The target was an (S)-ureidoglycine aminohydrolase cupin domain-containing protein from Gammaproteobacteria.

Target sequence: MSLDVTALVRFEGAATPAEHSTVAAERRVRGSGAQAVWNHYADASGQFFAGVWQGEVGAWRVHYTEHEFCHLLEGRVALHDEAGGSATFAAGDSFVIPAGFSGTWEVLEPARKLYAIFEPKAG

Starting minibinder sequence: MSRIERLFREAKEAVEKYFRGELSDEEFKEIADYLKEEIKEELYENGPTFTPETLKKAQRLVFYAQYLSAESIAKIWKRILE

In silico complex, binder last:
């Protein structure tokens, strides 16, 4: 029962059309909340996802139930915690947002990132 | 009808009510959050047994159900469930 190379998933736009959306108005701090996602892969259990995200300048509140690896391809972003701390990332940076993080995601310059997400099972 | 098929039907009904103006943004998001959690449980318990089509539909409903405006969720879900 070994998979072969046809099971590998390339991040190619023709195979995964972009989904455009806006962040919920009640979460938005600044900006329109406009973003686009290419969710290239999801595993059978619905716990692992990988793809590309793109967002416009703005800021919105977030609470993570998932662990998210991010690699920033373009732009600048910041994450602000609820205690007044912040961290800023630019193109070329990699970071993880661990499950349980609450705060504000800010796009300082129009941004694009690779992501991988692991959603832990709640029970 | 399987539980996942019932959940798809419920999601489709919620989207239809939303576009008919029968649900507010907040009411629709509340229903979507409930259905997201139920579909996540089904994926965890039974996802490996789903047909590829059913699996993809369930995965997409879950992924596009959080942080977004009600209109964005409803538009994306409508496309998934057609």
């Amino acid at each position: 029962m070994s998979l072969d190379v046809t099971a590998l998933v390339r991040f190619e736009g023709a195979a995964t059309p972009a989904e455009h959306s806006t962040v919920a108005a009640e979460r938005r701090v600044r900006g329109s909340g406009a973003q686009a996602v290419w969710n290239h892969y999801a595993d059978a259990s619905g716990q692992f996802f990988a793809g590309v995200w793109q967002g416009e300048v703005g800021a919105w509140r977030v609470h993570y139930t998932e662990h998210e690896f991010c690699h920033l391809l373009e732009g600048r972003v910041a994450l602000h915690d609820e205690a007044g701390g912040s961290a800023t990332f630019a193109a070329g940076d990699s970071f993880v947002i661990p499950a349980g993080f609450s705060g504000t995601w800010e796009v300082l310059e129009p941004a694009r990132k690779l992501y991988a997400i692991f959603e832990p099972k709640a029970g | 009808m399987s539980r996942i098929e019932r959940l798809f039907r419920e999601a489709k009904e919620a989207v239809e009510k939303y576009f008919r103006g029968e649900l507010s943004d907040e009411e629709f998001k509340e229903i979507a959050d409930y259905l997201k959690e139920e579909i996540k449980e089904e994926l965890y318990e039974n996802g490996p047994t789903f047909t590829p089509e059913t699996l993809k539909k369930a995965q997409r409903l879950v992924f596009y159900a959080q942080y977004l405006s009600a209109e964005s969720i409803a538009k994306i879900w409508k496309r998934i469930l057609e």

Every structure and binding outcome here was computed, not measured in an experiment.

Changing the binder's Tyr44 to Arg, in helix 2, left predicted binding about the same as in the starting design, which remained the reference. Both side chains rested against the target's Lys121. Arginine's long carbon stem could probably stand in for the ring, with no evident benefit from its charge.

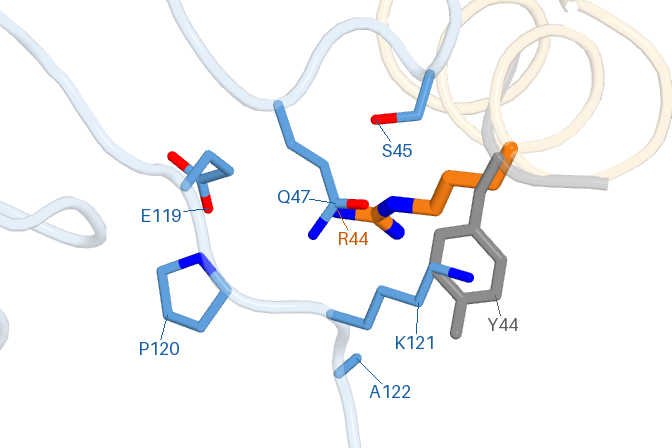
Tyr44 to Arg near the target's Gln47 and Lys121, with the old side chain gray, the new one orange and target residues blue. In every panel, a dashed line is a polar contact in that particular model; some don't hold up in repeat predictions, and the text doesn't count them.

Leu68 to Gln, in the binder's loop before helix 4, together with Ile76 to Arg in that helix, made predicted binding weaker. Leu68 had leaned on the target's Ser21 and Ile76 on its Glu19, but the variant could not be placed reliably. Trading hydrophobic side chains for flexible polar ones may have loosened this patch, though neither change could be blamed alone.

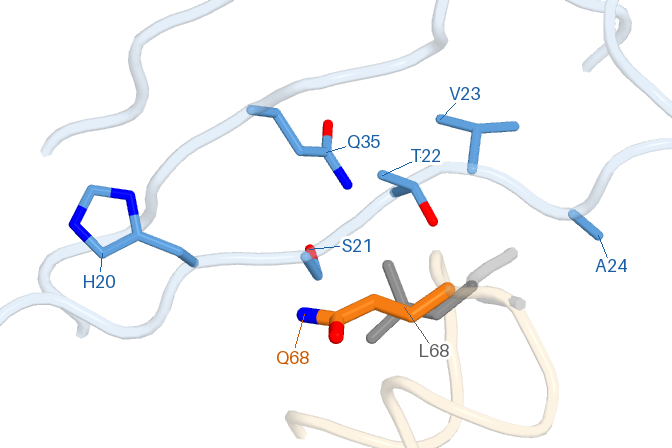
Leu68 to Gln, laid onto the reference pose near the target's Ser21 and Thr22.

With Arg79 to His in helix 4, the binder was less likely to bind, by the model. Arg79 had formed a salt bridge with the target's Glu19, whereas the variant's position was uncertain. Histidine is shorter and mostly uncharged at neutral pH, so it was probably a poor partner for that acid.

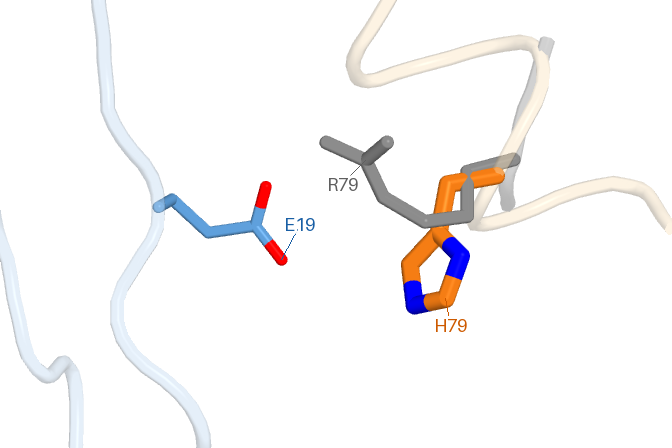
Arg79 to His beside the target's Glu19.

A variant combining Glu41 to Leu in helix 2 with Tyr67 to Leu in the loop was about level by the score, and was not kept. Position 41 had no consistent target contact with either residue. Leu67 retained the backbone hydrogen bond to the target's Ala24 and the contact with its Arg27, but lacked tyrosine's hydrogen bond to its His63 backbone. Elsewhere, the binder's Ser72 gained a hydrogen bond to target Thr22, while its Gln59 lost one to the backbone of target Ala42. These small shifts may have balanced out.

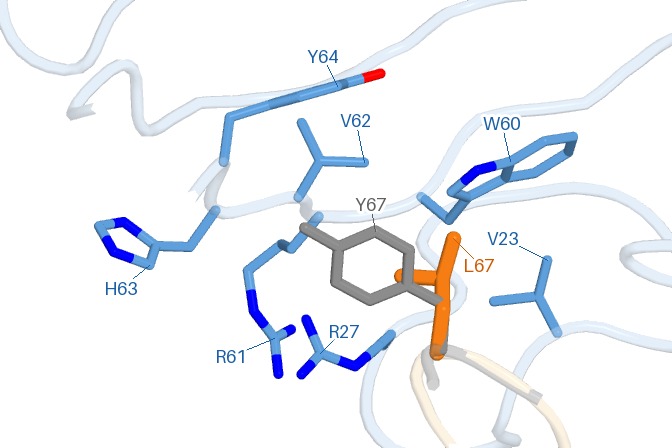
Tyr67 to Leu among the target's Val23, Arg27 and His63.

Predicted binding was weaker after Ser72 to Ala in the binder's helix 4. The serine had sat against the target's Ser21 and hydrogen-bonded to its Thr22 backbone, and no dependable arrangement emerged with alanine. Because this change removed only a hydroxyl, that hydrogen bond was the likeliest loss.

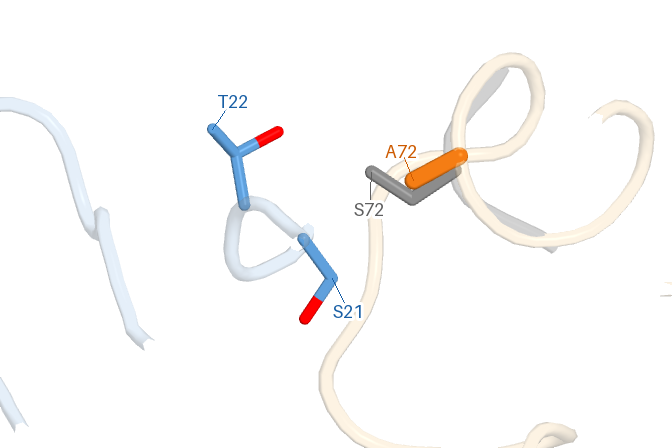
Ser72 to Ala, overlaid on the reference pose beside the target's Ser21 and Thr22.

Pairing Ser72 to Leu with Arg79 to Leu gave a binder that was inferior by the score. The model could not settle on where it sat. Leucine's side chain could supply neither the hydrogen bond to the target's Thr22 nor the salt bridge to its Glu19. As with the single changes at these positions, the result suggested that helix 4 relied on polar contacts.

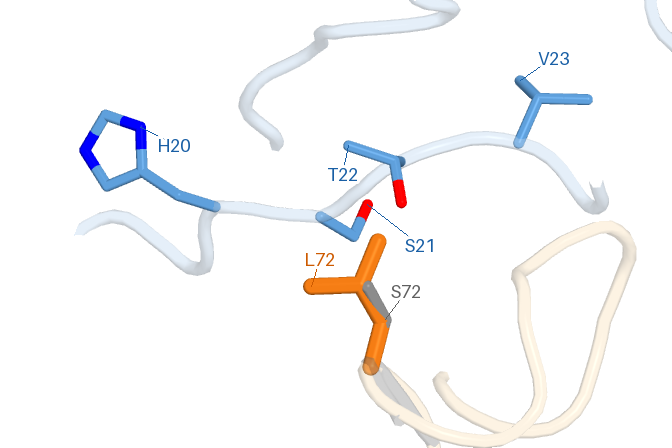
Ser72 to Leu, placed on the reference pose along the target's His20 through Val23.

Ser69 to Tyr, in the binder's loop, made binding less likely in the model. Ser69 had been hydrogen-bonded to both the backbone and the side chain of the target's Thr22, and the variant had no trustworthy placement. Where two backbones run this close, a small hydroxyl-bearing side chain probably fits better than a bulky ring.

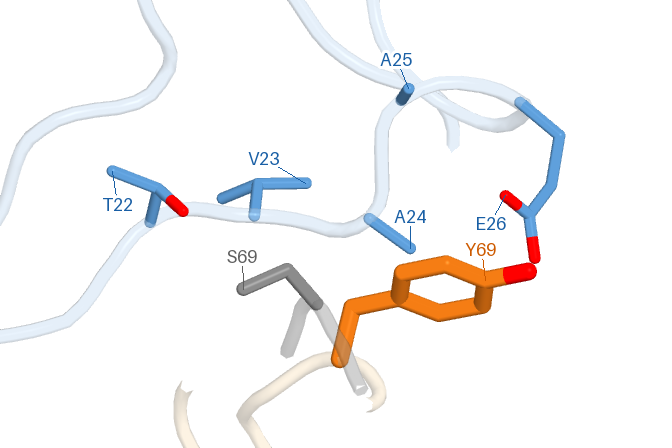
Ser69 to Tyr, superimposed on the reference pose near the target's Thr22 through Glu26.

Lys40 to Tyr and Asn46 to Tyr, both in the binder's helix 2, made predicted binding stronger, and this variant became the reference. Lys40 had formed a salt bridge with the target's Glu119. Tyr40 instead lay against the target's Gly46, Gln47 and Lys121 and hydrogen-bonded to its backbone at Glu119 and Lys121. The binder's Pro48 also came to rest on target Ala44. The broader contact at position 40 was a plausible cause, but Tyr46 could have helped indirectly, even though its position made no lasting target contact before or after.

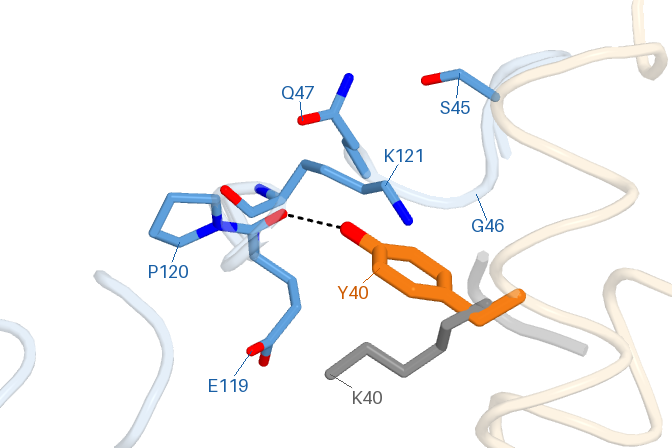
Lys40 to Tyr among the target's Gly46, Gln47, Glu119 and Lys121.

Leu55 to Met in helix 3, combined with Ile76 to Asn in helix 4, left the binder far inferior to the new reference by the score. Leu55 had touched the target's Ala44 and Ile76 its Glu19, while the variant's contacts could not be established. A more flexible methionine and a polar asparagine might each have loosened the fit, but their effects could not be separated.

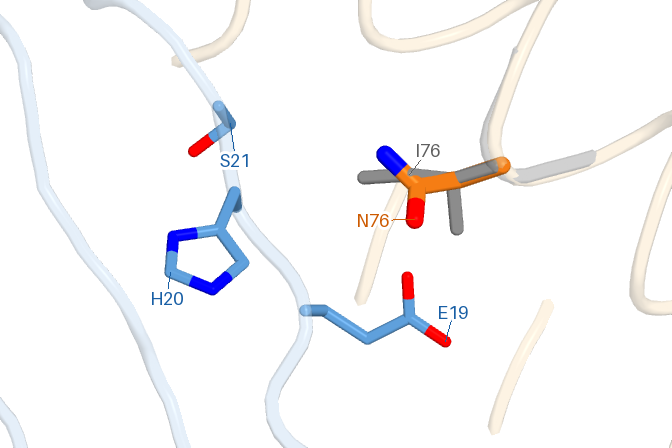
Ile76 to Asn, laid onto the reference pose near the target's Glu19, His20 and Ser21.

Changing Ser24 to Glu, in an earlier loop of the binder, had no clear effect on predicted binding, so the reference stood. Neither residue engaged the target consistently. The binder's Tyr40 and Tyr44 lost contact with target Gln47, and Tyr40 lost its hydrogen bond to the backbone of target Glu119, apparently at little cost.

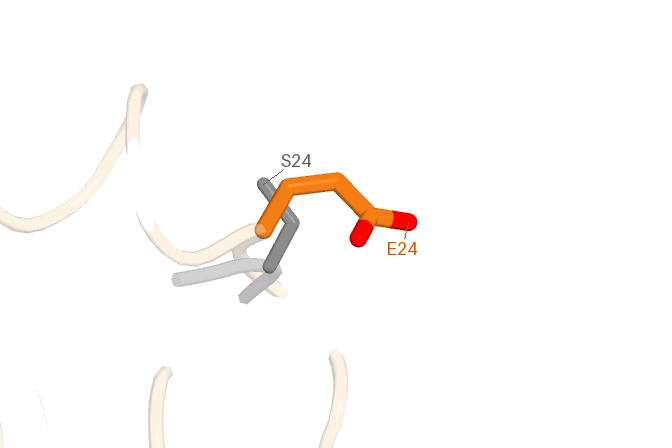
Ser24 to Glu, with no target residue near enough to be drawn.

The binder carrying Tyr44 to Gln and Ser69 to His was far less likely to bind, by the model. In the reference, Tyr44 had lain against the target's Gln47 and Lys121, and Ser69 had hydrogen-bonded with its Thr22. No reliable complex was predicted for the variant. A ring at position 69 may again have been too large, although removing the one at position 44 could also have contributed.

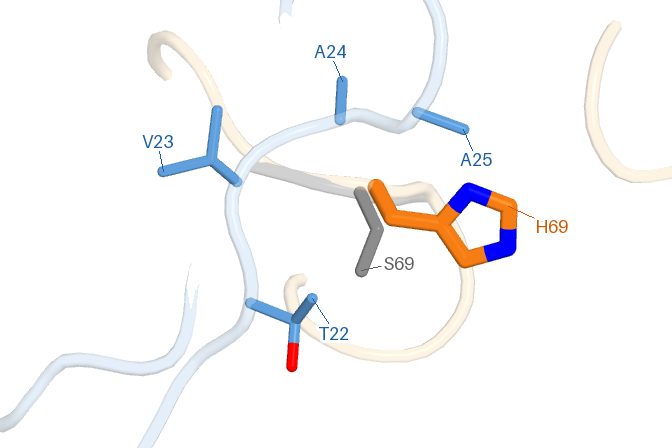
Ser69 to His beside the target's Thr22 through Ala25.

Tyr40 to Arg was superior by the score and became the reference, with Tyr46 carried along. Tyrosine's spread of contacts around the target's Gly46, Gln47 and Lys121 gave way to an arginine lying against its Glu119. A long, positive side chain could suit that acidic neighbor, but lysine had offered the same charge, and the contacts alone did not explain the gain.

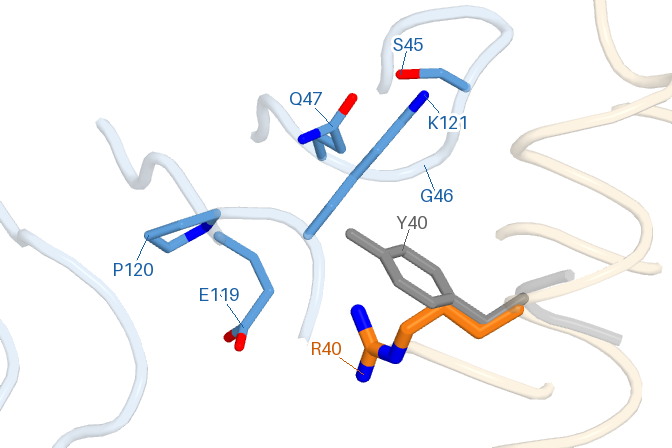
Tyr40 to Arg near the target's Gln47, Glu119, Pro120 and Lys121.

Gln66 to Arg, in the binder's loop after helix 3, made predicted binding far stronger and was carried forward into the reference. Glutamine had made no regular contact, and arginine only grazed the target's Arg27, His63 and Thr65. The larger differences lay elsewhere. The binder's Val62 met target Phe49, its Phe63 reached target Ile117, and its Arg40 gained a hydrogen bond to the backbone of target Glu119. Meanwhile, the binder's Arg60 and Tyr64 let go of target Glu19, and its Tyr67 left target Arg27. Arg66 therefore seemed to act indirectly, favoring a seating that covered more of the target's hydrophobic surface.

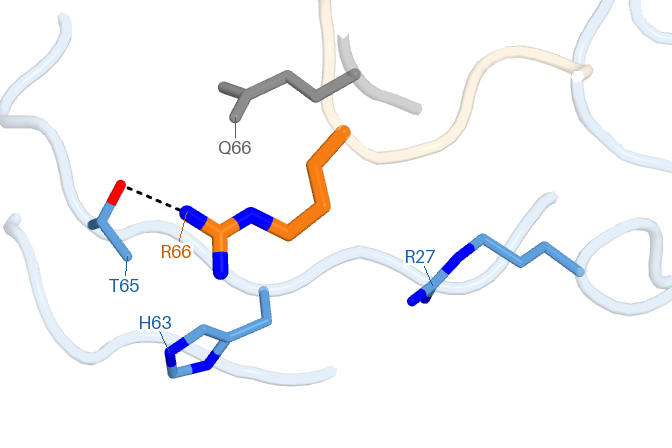
Gln66 to Arg near the target's Arg27, His63 and Thr65.

With Ile39 to Leu and Arg40 to Lys in the binder's helix 2, predicted binding became far weaker. Position 39 had no stable contact either way. Lys40 formed a salt bridge with the target's Glu119, replacing arginine's hydrogen bonds to the target backbone at Glu119 and Pro120. The binder's Val62, Phe63 and Tyr67 lost touch with target Phe49, Ile117 and Val23, respectively, while its Arg60 and Tyr64 returned to target Glu19. This looked like a slide back toward the earlier seating. Charge alone may not have been enough at position 40, though Leu39 could have shared the responsibility.

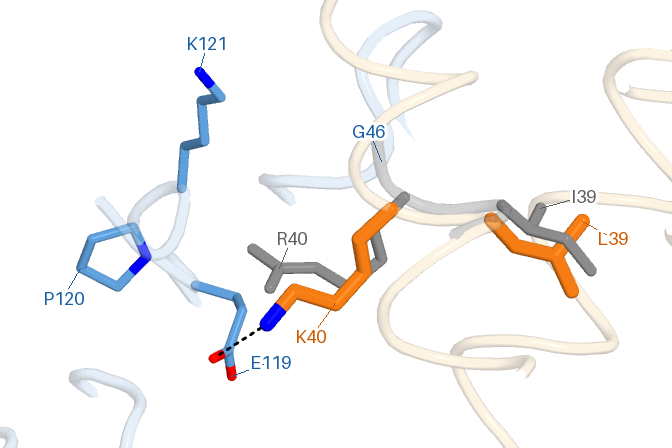
Arg40 to Lys and Ile39 to Leu near the target's Gly46, Glu119 and Pro120.

Leu55 to Ile, in helix 3, was inferior by the score. Leucine had rested on the target's Ala44, which isoleucine only brushed. The binder's Pro48 also lost that alanine, and its Leu43 lost target Gly46. Isoleucine is similarly hydrophobic but branches closer to the backbone, so shape and reach probably made the difference.

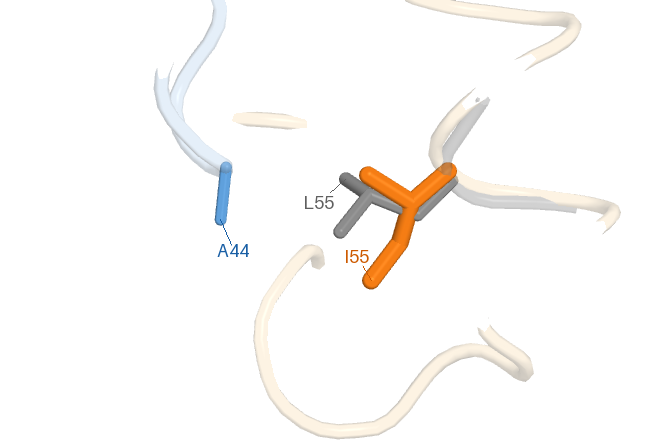
Leu55 to Ile beside the target's Ala44.

After Tyr67 to Phe in the loop, the model rated the binder far less likely to bind. In this reference, Tyr67 had nestled among the target's Val23, Gln35, Trp60 and Val62, with a hydrogen bond to Gln35. Phenylalanine kept the backbone hydrogen bond to target Ala24 but lay against target Arg27 instead. The contacts gained earlier with the target's Phe49, Ile117 and Glu119 backbone disappeared, and salt bridges from binder Arg60 to target Glu19 and from binder Arg66 to target Glu66 did not make up for them.

The hydroxyl probably held the ring in its niche and supported the whole seating. That would also explain why leucine had been tolerated here earlier, when Tyr67 still lay against the target's Arg27 and had no bond to its Gln35 to lose.

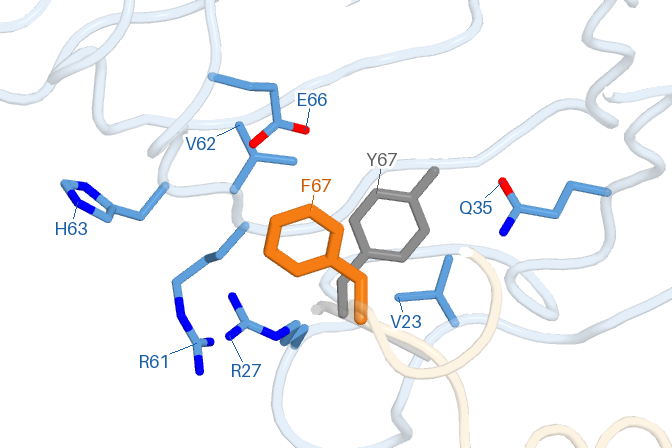
Tyr67 to Phe among the target's Val23, Arg27, Gln35 and Val62.

Phe63 to Lys, in the same binder loop, produced far weaker predicted binding. The ring had covered the target's Val37, Asn39, Phe49, Tyr115 and Ile117, and with lysine the binder's position became uncertain. Putting a charged, flexible chain on this largely hydrophobic patch probably removed a central anchor.

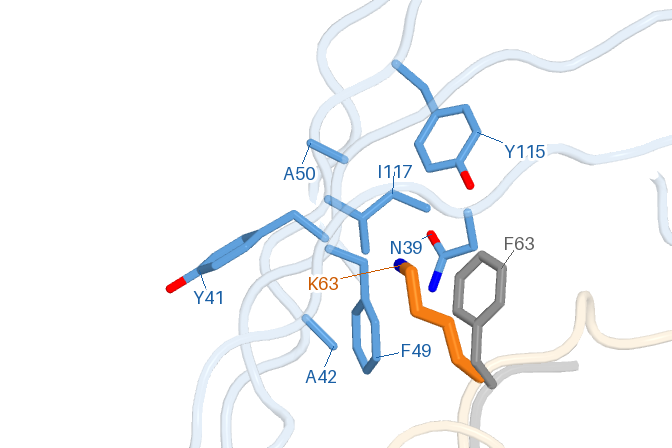
Phe63 to Lys, overlaid on the reference pose near the target's Asn39, Phe49, Tyr115 and Ile117.

The best design overall carried Lys40 to Arg, Asn46 to Tyr and Gln66 to Arg. Its predicted binding was far stronger than that of the starting design, and its interface was modelled with confidence.

Final sequence: MSRIERLFREAKEAVEKYFRGELSDEEFKEIADYLKEEIREELYEYGPTFTPETLKKAQRLVFYARYLSAESIAKIWKRILE

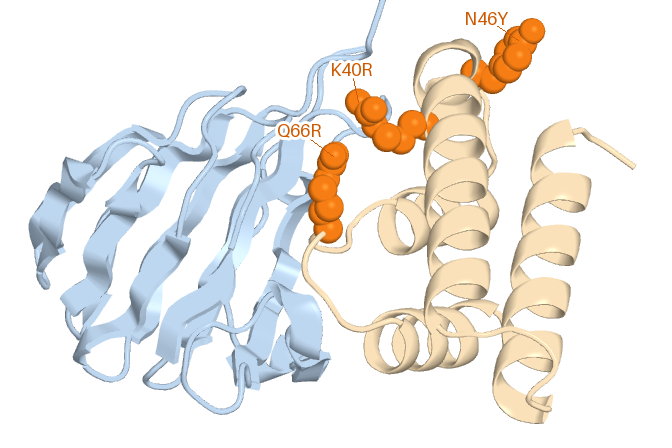
The whole final complex, with the target pale blue, the binder pale orange and the side chains that differ from the start as orange spheres.

Against this target, the predictions favored a hydrophobic center surrounded by well-placed polar groups. At the center, the binder's aromatic Phe63, with Val62 beside it, covered the patch around target Phe49. Binder position 67 did best with tyrosine in the final seating, offering a ring to target Val23 and Trp60 and a hydroxyl to target Gln35. Along the target's Glu19 to Thr22 strand, the model preferred small serines at binder positions 69 and 72 and a long, positive arginine at 79. It also favored leucine at binder position 55 against target Ala44, arginine at 40 for the target backbone near Glu119, and arginine at 66, apparently for its effect on the overall fit.

The predictions argued against a charge at binder position 63, bulky rings at 69, and the loss of the hydroxyl at 72 or, in the final seating, at 67. Polar replacements at 68 and 76 also looked unfavorable, though they appeared only in paired changes. Even swaps that seemed conservative, such as leucine to isoleucine or tyrosine to phenylalanine, weakened predicted binding where the fit appeared to depend on an exact shape or hydrogen bond.